A binder for this site on L-2-amino-thiazoline-4-carboxylic acid hydrolase from Eubacteriales faces two kinds of chemistry. The mostly helical surface sets greasy side chains beside charged ones, so covering the former risks stripping water from the latter without offering them a partner. All structures and binding outcomes described here are computed rather than measured.

Target sequence: MKEYDPEKMISDSRFSVLFADSDKAMQEKVLSRIDRLVSDNRPYADDKNYGFLCNLFTSLAFVFSYEERGRTREESIAIVRNAMYDFVKPQINTMKKLSRLPVFVPFLKVYMPIKIRKTAGYGWNVELPQAPKNTFSMITHDCIFDQLFRKYGIPELTAVFCHIDDIIYDSLPGADFVYTQQIGNGGSCCDYSFVRK

Starting nanobody (VHH): EVQLVESGGGLVQPGGSLRLSCAASGFLLVFFAMSWVRQAPGKGLEWIGRINIAGITSYNPSLKSLVTISRDNSKNTLYLQMNSLRAEDTATYYCARGLDLGMMFEDHDPDYWGQGTTVTVSS

Co-folded model of the target and the binder:
């Protein structure tokens, strides 16, 4: 069984800087909340979902800890959102460079199925539809971010996480990132495609 | 074929520094997140840290002040700089490869490991 240690989960998450910059009382609250979230959601805390739950549970832990200290829901979400977006900023330029490589879409077609098999655990429903040679497609029908953020009464965090995909992939010079639906914006799925230009 | 070959291990005095290298072949390092892991004699595996495709690092909190991970994509090589070495840092050090294509699916379980390089910290 995969070990879900709160300190390691934070260091594997997008929030390690926010955590390090927090006072000791906030750090203790966040660690305690992650531990409780893991024990309360055991089907999700399986051998595959670890990486997703590092970000999912840490985001919940910070939002609720900020609220407990008197911040509004909106302020708490904004702090978590901004920390996550700061983490992904360097990825934008890297992904643009990688997308220019002719092997970019072929790489996705080979490695994304492997990654999905290894990391999409309980609660995920991901389809890999047939696609033309110049296209990689995947359809997420059930997403654990949607499920767990709804469970804890904060579905607006789903949109925050889904928007990261737009930030990273929407302006690639070598491939078009296209979809018609996104779960965080009210869709029934995320029907993503990467089409080589 | 995919290979990861660590080098730079050896005997070092307490308080010393050492830089380990991990040469990758059979794949382009630029597409992968990379990790360093160690195993002291008779102990379990201890995660040291990870560097993603954008160069963002994360470290085991207990080792953060002592280690630095870097990569040189043009040489297809990963590095581990270790400073202020102690006897307890005696271990075999492994590099490992993992997929990390942004936010959709994160994988912290490596799919390939090197053979390891041994570091002995002894006076």
């Amino acid at each position: 069984m995969k070990e879900y240690d709160p300190e390691k989960m934070i260091s594997d998450s997008r929030f390690s800087v926010l955590f390090a910059d927090s006072d000791k009382a906030m750090q203790e609250k966040v660690l305690s909340r992650i531990d409780r979230l893991v024990s309360d959601n055991r089907p999700y805390a399986d051998d595959k979902n670890y990486g997703f739950l590092c970000n999912l549970f840490t985001s919940l832990a910070f939002v609720f800890s900020y609220e407990e200290r008197g911040r509004t829901r909106e302020e708490s979400i904004a702090i978590v959102r901004n920390a996550m977006y700061d983490f992904v900023k360097p990825q934008i330029n890297t992904m643009k460079k990688l997308s220019r490589l002719p092997v970019f879409v072929p790489f996705l077609k080979v490695y994304m199925p492997i990654k999905i098999r290894k990391t999409a655990g309980y609660g995920w429903n991901v389809e890999l539809p047939q696609a033309p040679k110049n296209t990689f497609s995947m359809i997420t029908h059930d997403c654990i971010f949607d499920q767990l953020f709804r469970k804890y009464g904060i579905p607006e965090l789903t949109a925050v996480f889904c928007h990261i995909d737009d930030i990273i992939y929407d302006s690639l010079p070598g491939a078009d990132f296209v979809y018609t639906q996104q779960i965080g914006n009210g869709g029934s799925c995320c029907d993503y495609s990467f089409v080589r230009k | 074929e995919v290979q990861l070959v660590e080098s730079g291990g050896g005997l070092v005095q307490p308080g010393g520094s050492l830089r380990l290298s991990c040469a990758a072949s059979g794949f382009l390092l630029v597409f992968f997140a990379m990790s360093w892991v160690r195993q002291a004699p008779g102990k379990g595996l201890e995660w040291i840290g990870r560097i993603n495709i954008a160069g963002i690092t994360s470290y085991n909190p207990s080792l953060k002040s002592l280690v630095t991970i870097s990569r040189d994509n043009s040489k297809n090589t990963l590095y581990l700089q270790m400073n202020s070495l102690r006897a307890e840092d005696t271990a075999t050090y492994y590099c490992a490869r993992g997929l990390d294509l942004g936010m959709m699916f994160e994988d912290h379980d490596p799919d390939y490991w090197g053979q390891g390089t041994t570091v002995t910290v002894s006076s």

Numbering is sequential along each chain, not by an antibody scheme. Substitutions are always in the binder, and each candidate is built on and compared with the best design so far.

## Candidate 1

F31->L + F32->L + Y59->N removes three aromatic rings. In CDR1, F31 lies against target L98, L101, V103 and F107, and F32 against target F107 and Y111; Y59 in CDR2 grazes target S11. Computed binding goes down sharply, and no reliable pose emerges. Leucine may be too small to cover this hydrophobic patch, though the three effects cannot be separated.

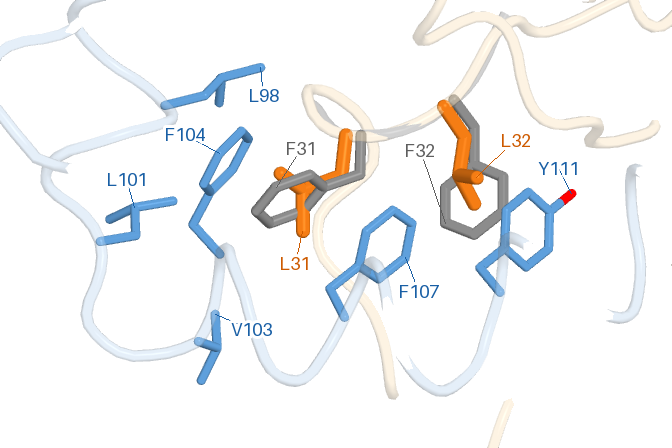
Binder F31->L + F32->L near target L98, F107 and Y111, with old side chains gray, new ones orange and target residues blue. Only one of the repeated predictions is pictured each time, with dashes for its possible hydrogen bonds; some don't hold up in repeat predictions, and the text doesn't count them.

## Candidate 2

V30->I + M103->E + D109->W alters CDR1 and CDR3. Binder V30 touches target L98, M103 sits among target R14, V88, I164 and I168, and D109 forms a salt bridge with target K2. The combination is predicted to be very damaging. Its pose is uncertain, but placing a charge among largely nonpolar neighbours and losing an ion pair are plausible costs.

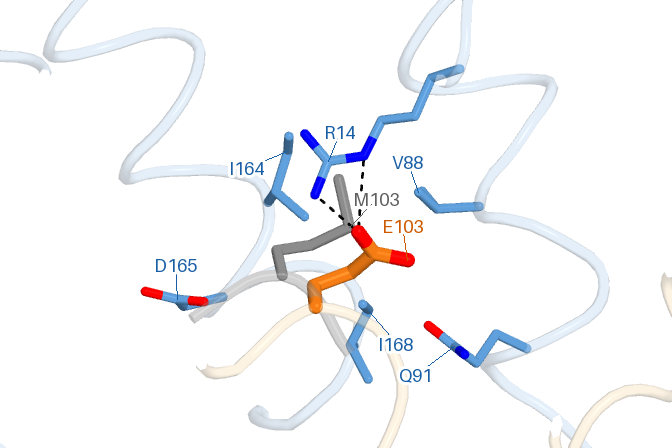
Binder M103->E near target R14, V88, I164 and I168.

## Candidate 3

F32->L + L99->Y + M103->D revisits two positions and adds CDR3's L99, which shares target F107 and Y111 with binder F32 and also reaches target K115. This candidate is predicted to bind far worse and cannot be placed reliably. Aspartate may be a poor replacement for methionine against target V88, I164 and I168.

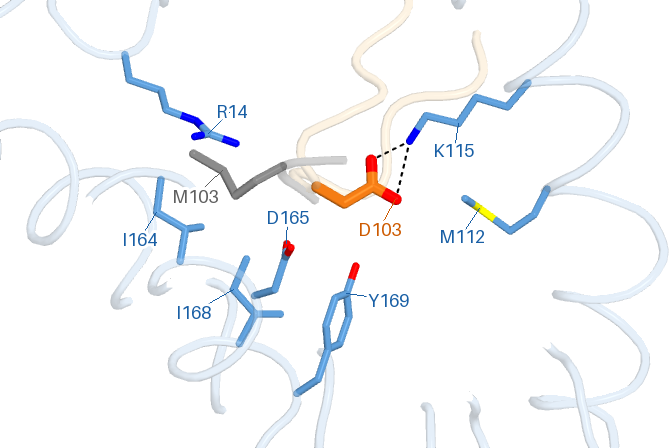
Binder M103->D near target R14, I164, D165 and I168.

## Candidate 4

F31->Y + N52->F + D107->E spans all three CDRs. Binder F31 covers the hydrophobic patch, N52 skims target F87 and Q91, and D107 rests against target K115 and T119. The set is expected to reduce affinity greatly. No dependable pose explains why, although a tyrosine hydroxyl could be costly to bury in the patch.

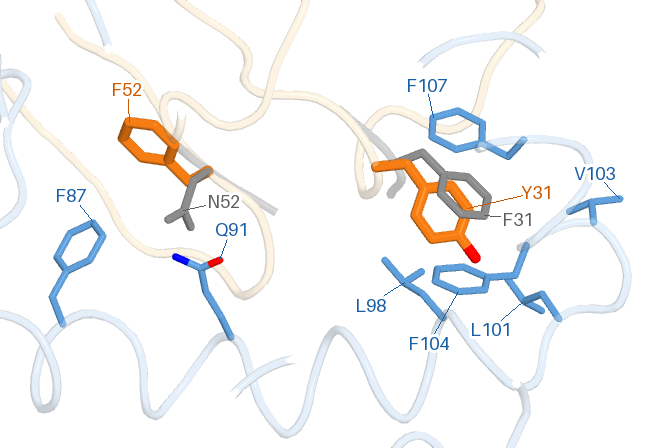
Binder F31->Y + N52->F, laid onto the earlier design's pose, near target F87, Q91, L98 and F107.

## Candidate 5

A54->L + M104->F + H108->Y enlarges three side chains. In CDR2, A54 meets target P90 and Q91; in CDR3, M104 contacts target D165, Y169, Y192 and F194, and H108 contacts target D12 and Y50. Computed binding goes down steeply, so the start remains the best design so far. Crowding is possible, but the pose is too uncertain to tell.

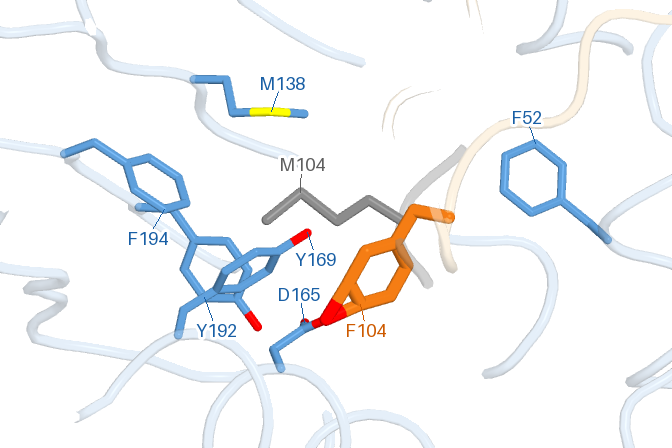
Binder M104->F near target D165, Y169, Y192 and F194.

## Candidate 6

L29->F changes a CDR1 residue with no stable target contact. It is predicted to boost binding and is carried forward. The phenylalanine makes no lasting contact either, and binder F31 loses touch with target V103, so contacts do not explain the gain. An effect on loop shape is one possibility.

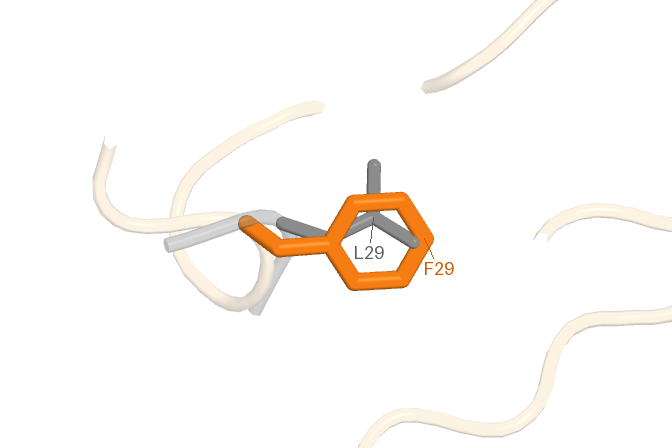
Binder L29->F, with no target residue near enough to draw.

## Candidate 7

G102->D + E106->R + D109->G rearranges CDR3's charges. Binder G102 grazes target Y169, E106 lightly touches several polar target residues including R14 and K115, and D109 pairs with target K2 while its backbone hydrogen-bonds to target K118. The candidate is predicted to bind worse. Binder R106 reaches target F87 and bonds to the backbone of target D12, but D102 only brushes target R14 and G109 loses contact. The missing salt bridge may outweigh the additions.

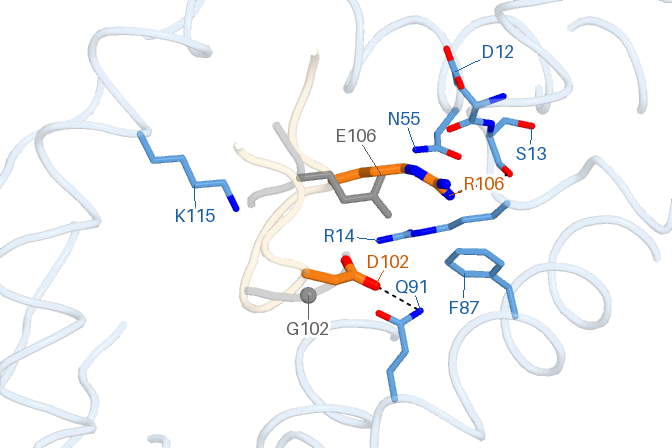
Binder E106->R + G102->D near target D12, R14 and F87.

## Candidate 8

L99->F + M104->S + H108->F stays within CDR3. Binder L99 lies against target F107, Y111 and K115, and H108 against target D12 and Y50, while M104 now only skims its neighbours. The set is predicted to be tolerated, without a gain, and is not kept. Binder F99 adds target M112, whereas S104 and F108 make no stable contact, so gains and losses may cancel.

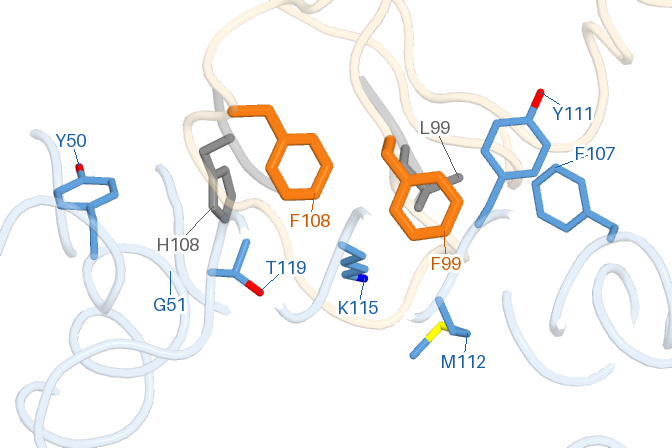
Binder L99->F + H108->F near target Y50, F107, Y111 and M112.

## Candidate 9

In F31->V + G102->K + P110->I, binder F31 starts against target L98, L101, F104 and F107, while CDR3's G102 and P110 graze target Y169 and K118, respectively. The changes are predicted to diminish binding severely, leaving no trustworthy pose. Valine probably cannot cover what the ring does, though the other substitutions may contribute.

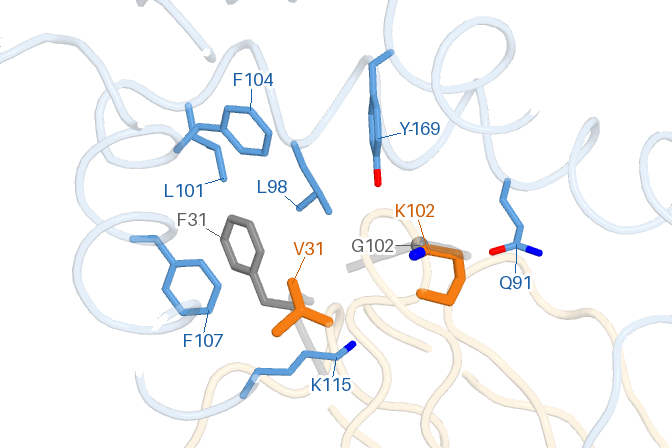
Binder F31->V + G102->K near target L98, F104, F107 and Y169.

## Candidate 10

N52->S + A54->Q + M103->F alters two CDR2 residues beside target Q91, plus the methionine that contacts target R14 and I168. Computed binding goes down. Binder Q54 spreads across target P90, Q91 and T94, but S52 loses contact and F103 only brushes target R14, without the earlier backbone hydrogen bond. A looser CDR3 fit may be responsible.

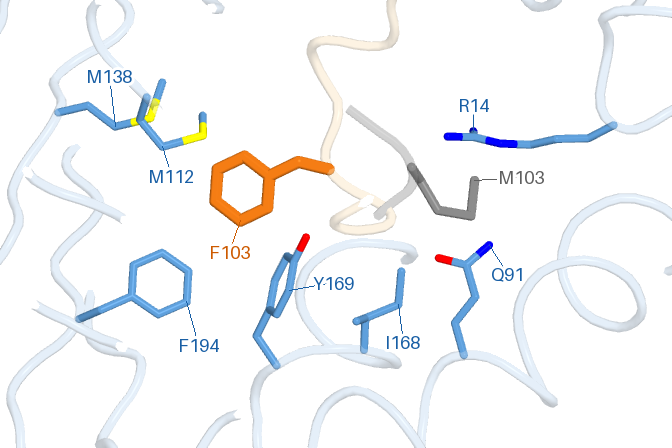
Binder M103->F near target R14, I168 and Y169.

## Candidate 11

I53->S + G98->T + M104->S introduces three hydroxyls. CDR2's I53 rests on target T94, CDR3's G98 has no stable contact, and binder M104 skims target R14, F52, D165, Y169 and Y192. The set is expected to enhance affinity and becomes the best design so far. The serines touch the target only lightly and the threonine makes no lasting contact. Binder A54 gains target T94, but CDR3 loses backbone hydrogen bonds, so the contacts offer no clear explanation.

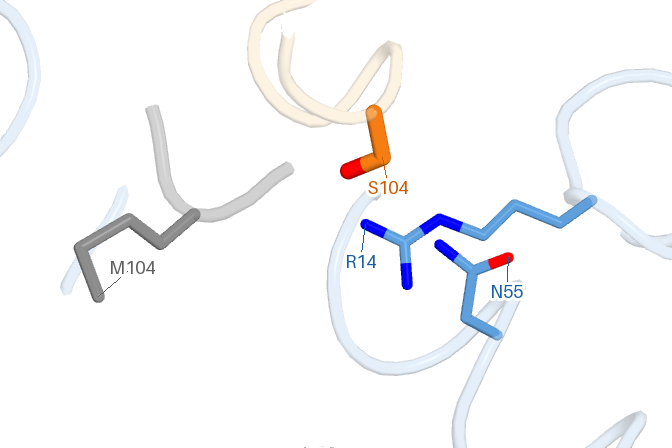
Binder M104->S near target R14 and N55, with the old binder laid onto the new pose.

## Candidate 12

R50->F replaces a CDR2 arginine that just reaches target D12. This single substitution is predicted to be damaging. The phenylalanine finds no steady partner, although CDR3 gains contacts, including a salt bridge from binder E106 to target R14. A positive charge near target D12 probably matters more than the light contact suggests.

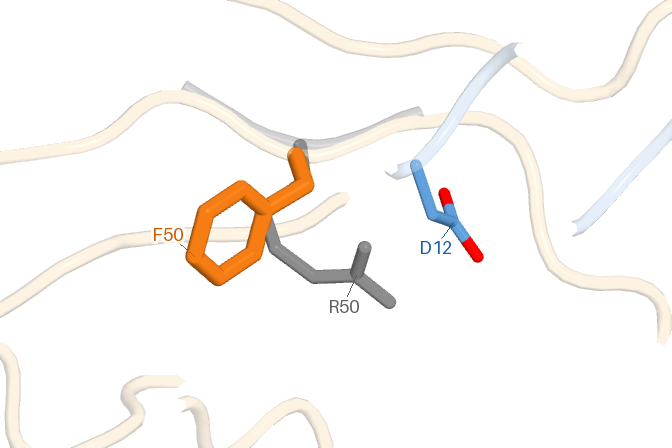
Binder R50->F beside target D12.

## Candidate 13

L99->F, now alone, replaces the leucine against target F107, Y111 and K115. Computed binding is essentially unchanged, and leucine stays. The ring touches the same target residues, suggesting that either hydrophobic side chain serves here.

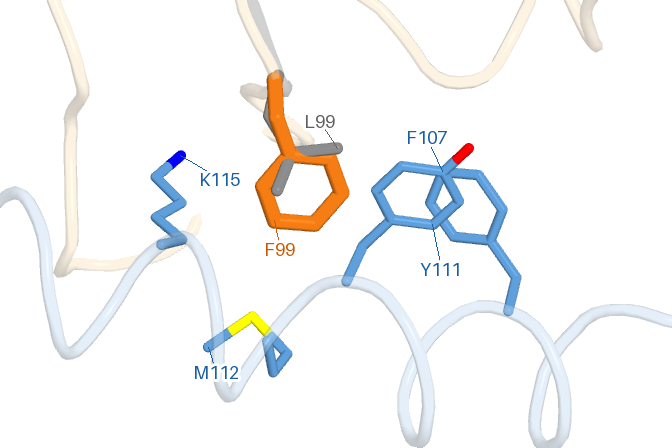
Binder L99->F near target F107, Y111, M112 and K115.

## Candidate 14

S53->N + G102->T + S104->Y enlarges three lightly engaged residues. Binder S53 grazes target T94, G102 skims target Q91, M95 and I168, and S104 brushes target R14 and K115. The combination is predicted to be advantageous and is carried forward. Binder N53 hydrogen-bonds to target Q91, T102 rests on target M95, and Y104 lies against target R14 and I164 while hydrogen-bonding to target D165. Filling space while supplying polar partners probably helps, though no substitution can take sole credit.

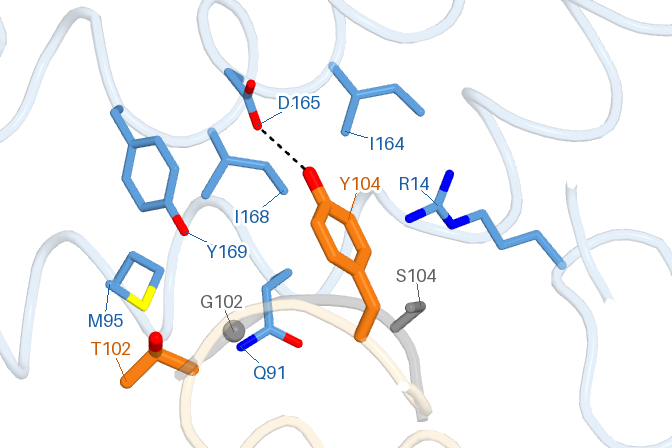
Binder S104->Y + G102->T near target R14, M95, I164 and D165.

## Candidate 15

M103->F + Y104->A + H108->Y redistributes CDR3's rings. Binder M103 touches target Y169, Y104 engages target R14, I164 and D165, and H108 meets target D12 and Y50. The candidate is predicted to bind about equally well and is not kept. Binder F103 now contacts target R14, V88, Q91 and I164, perhaps compensating for the lost tyrosine, while binder Y108 adds target G51.

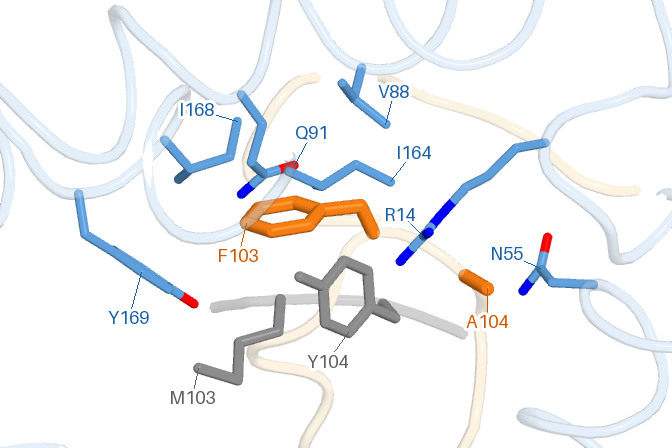
Binder M103->F + Y104->A near target R14, V88 and I164, with the old binder laid onto the new pose.

## Candidate 16

In L28->P + Y59->P + D109->N, CDR1's L28 grazes target V103 and F107, binder Y59 bonds through its backbone to target S11, and binder D109 pairs with target K2. The set is expected to reduce affinity sharply. Binder P59 and N109 retain their backbone hydrogen bonds, but the salt bridge disappears, as does the bond from binder N53 to target Q91. Lost charge and proline-induced strain could both contribute.

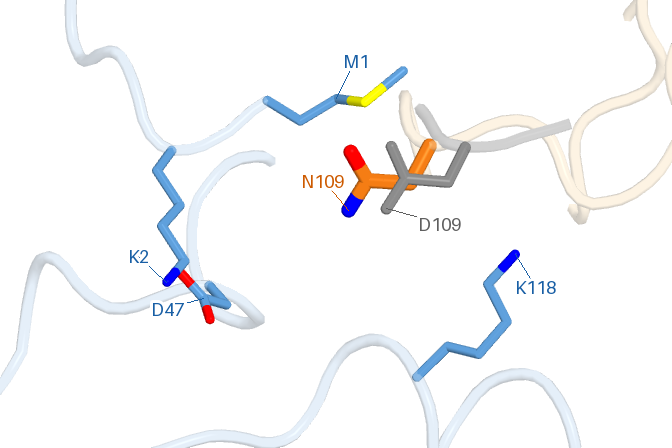
Binder D109->N near target K2 and K118.

## Candidate 17

N52->Y + A54->G + H108->Y changes CDR2 and CDR3. Binder N52 hydrogen-bonds to target Q91, A54 fits against target P90, Q91 and T94, and H108 touches target D12 and Y50. This candidate is predicted to bind far worse. Binder Y52 meets target F87, G54 makes only light contact, and neither position 52 nor 53 bonds to target Q91. Since H108->Y also appears in a tolerated set, the CDR2 changes are the likelier cause.

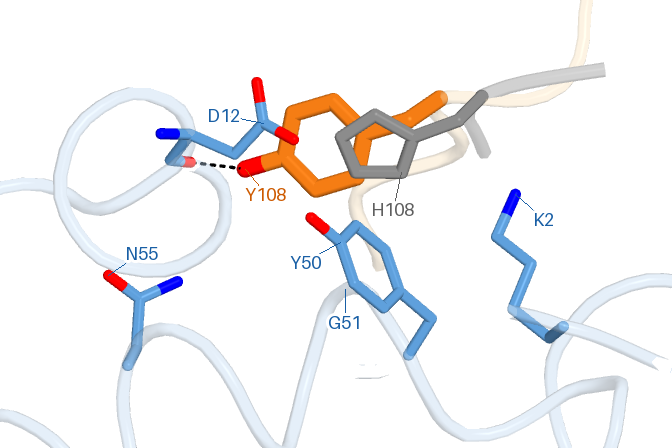
Binder H108->Y near target D12, Y50 and G51.

## The final design

Candidate 14 is the best overall and is predicted to bind far better than the start. It carries L29->F + I53->N + G98->T + G102->T + M104->Y.

Final sequence: EVQLVESGGGLVQPGGSLRLSCAASGFLFVFFAMSWVRQAPGKGLEWIGRINNAGITSYNPSLKSLVTISRDNSKNTLYLQMNSLRAEDTATYYCARTLDLTMYFEDHDPDYWGQGTTVTVSS

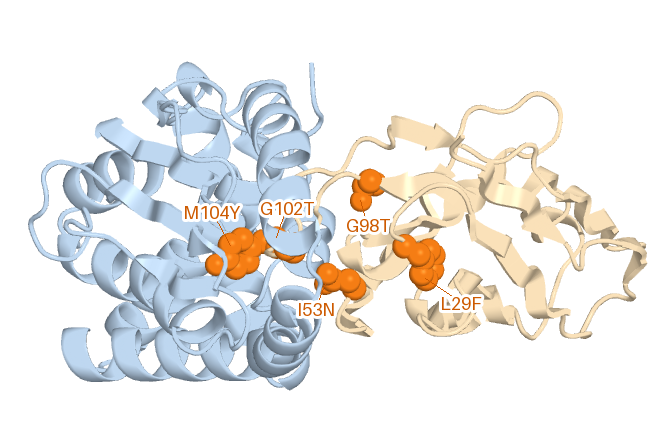
The final complex, with the target pale blue, the binder pale orange and side chains that differ from the start as orange spheres.

The predictions favor hydrophobic cover for the patch around target L98, F107 and Y111: phenylalanines at binder positions 31 and 32, and leucine or phenylalanine at 99. Binder F29 is favored too, without steady contact. In CDR2, they favor asparagines at 52 and 53 to hydrogen-bond with target Q91, and a compact alanine at 54. In CDR3, the preferred arrangement puts T102 against target M95, M103 against target Y169, and Y104 in reach of target D165, though a variant with the ring at 103 instead fares similarly.

Charges are best matched: binder R50 with target D12, binder D109 with target K2, and, in the final model, binder E106 and D107 with target K115 and K118. The predictions argue against removing the charge at binder 50 or 109, shrinking the rings at 31 and 32, placing an acid at 103, or putting a bulky aromatic at 52. Only the warning about position 50 rests on a single substitution; the others are inferred from combinations.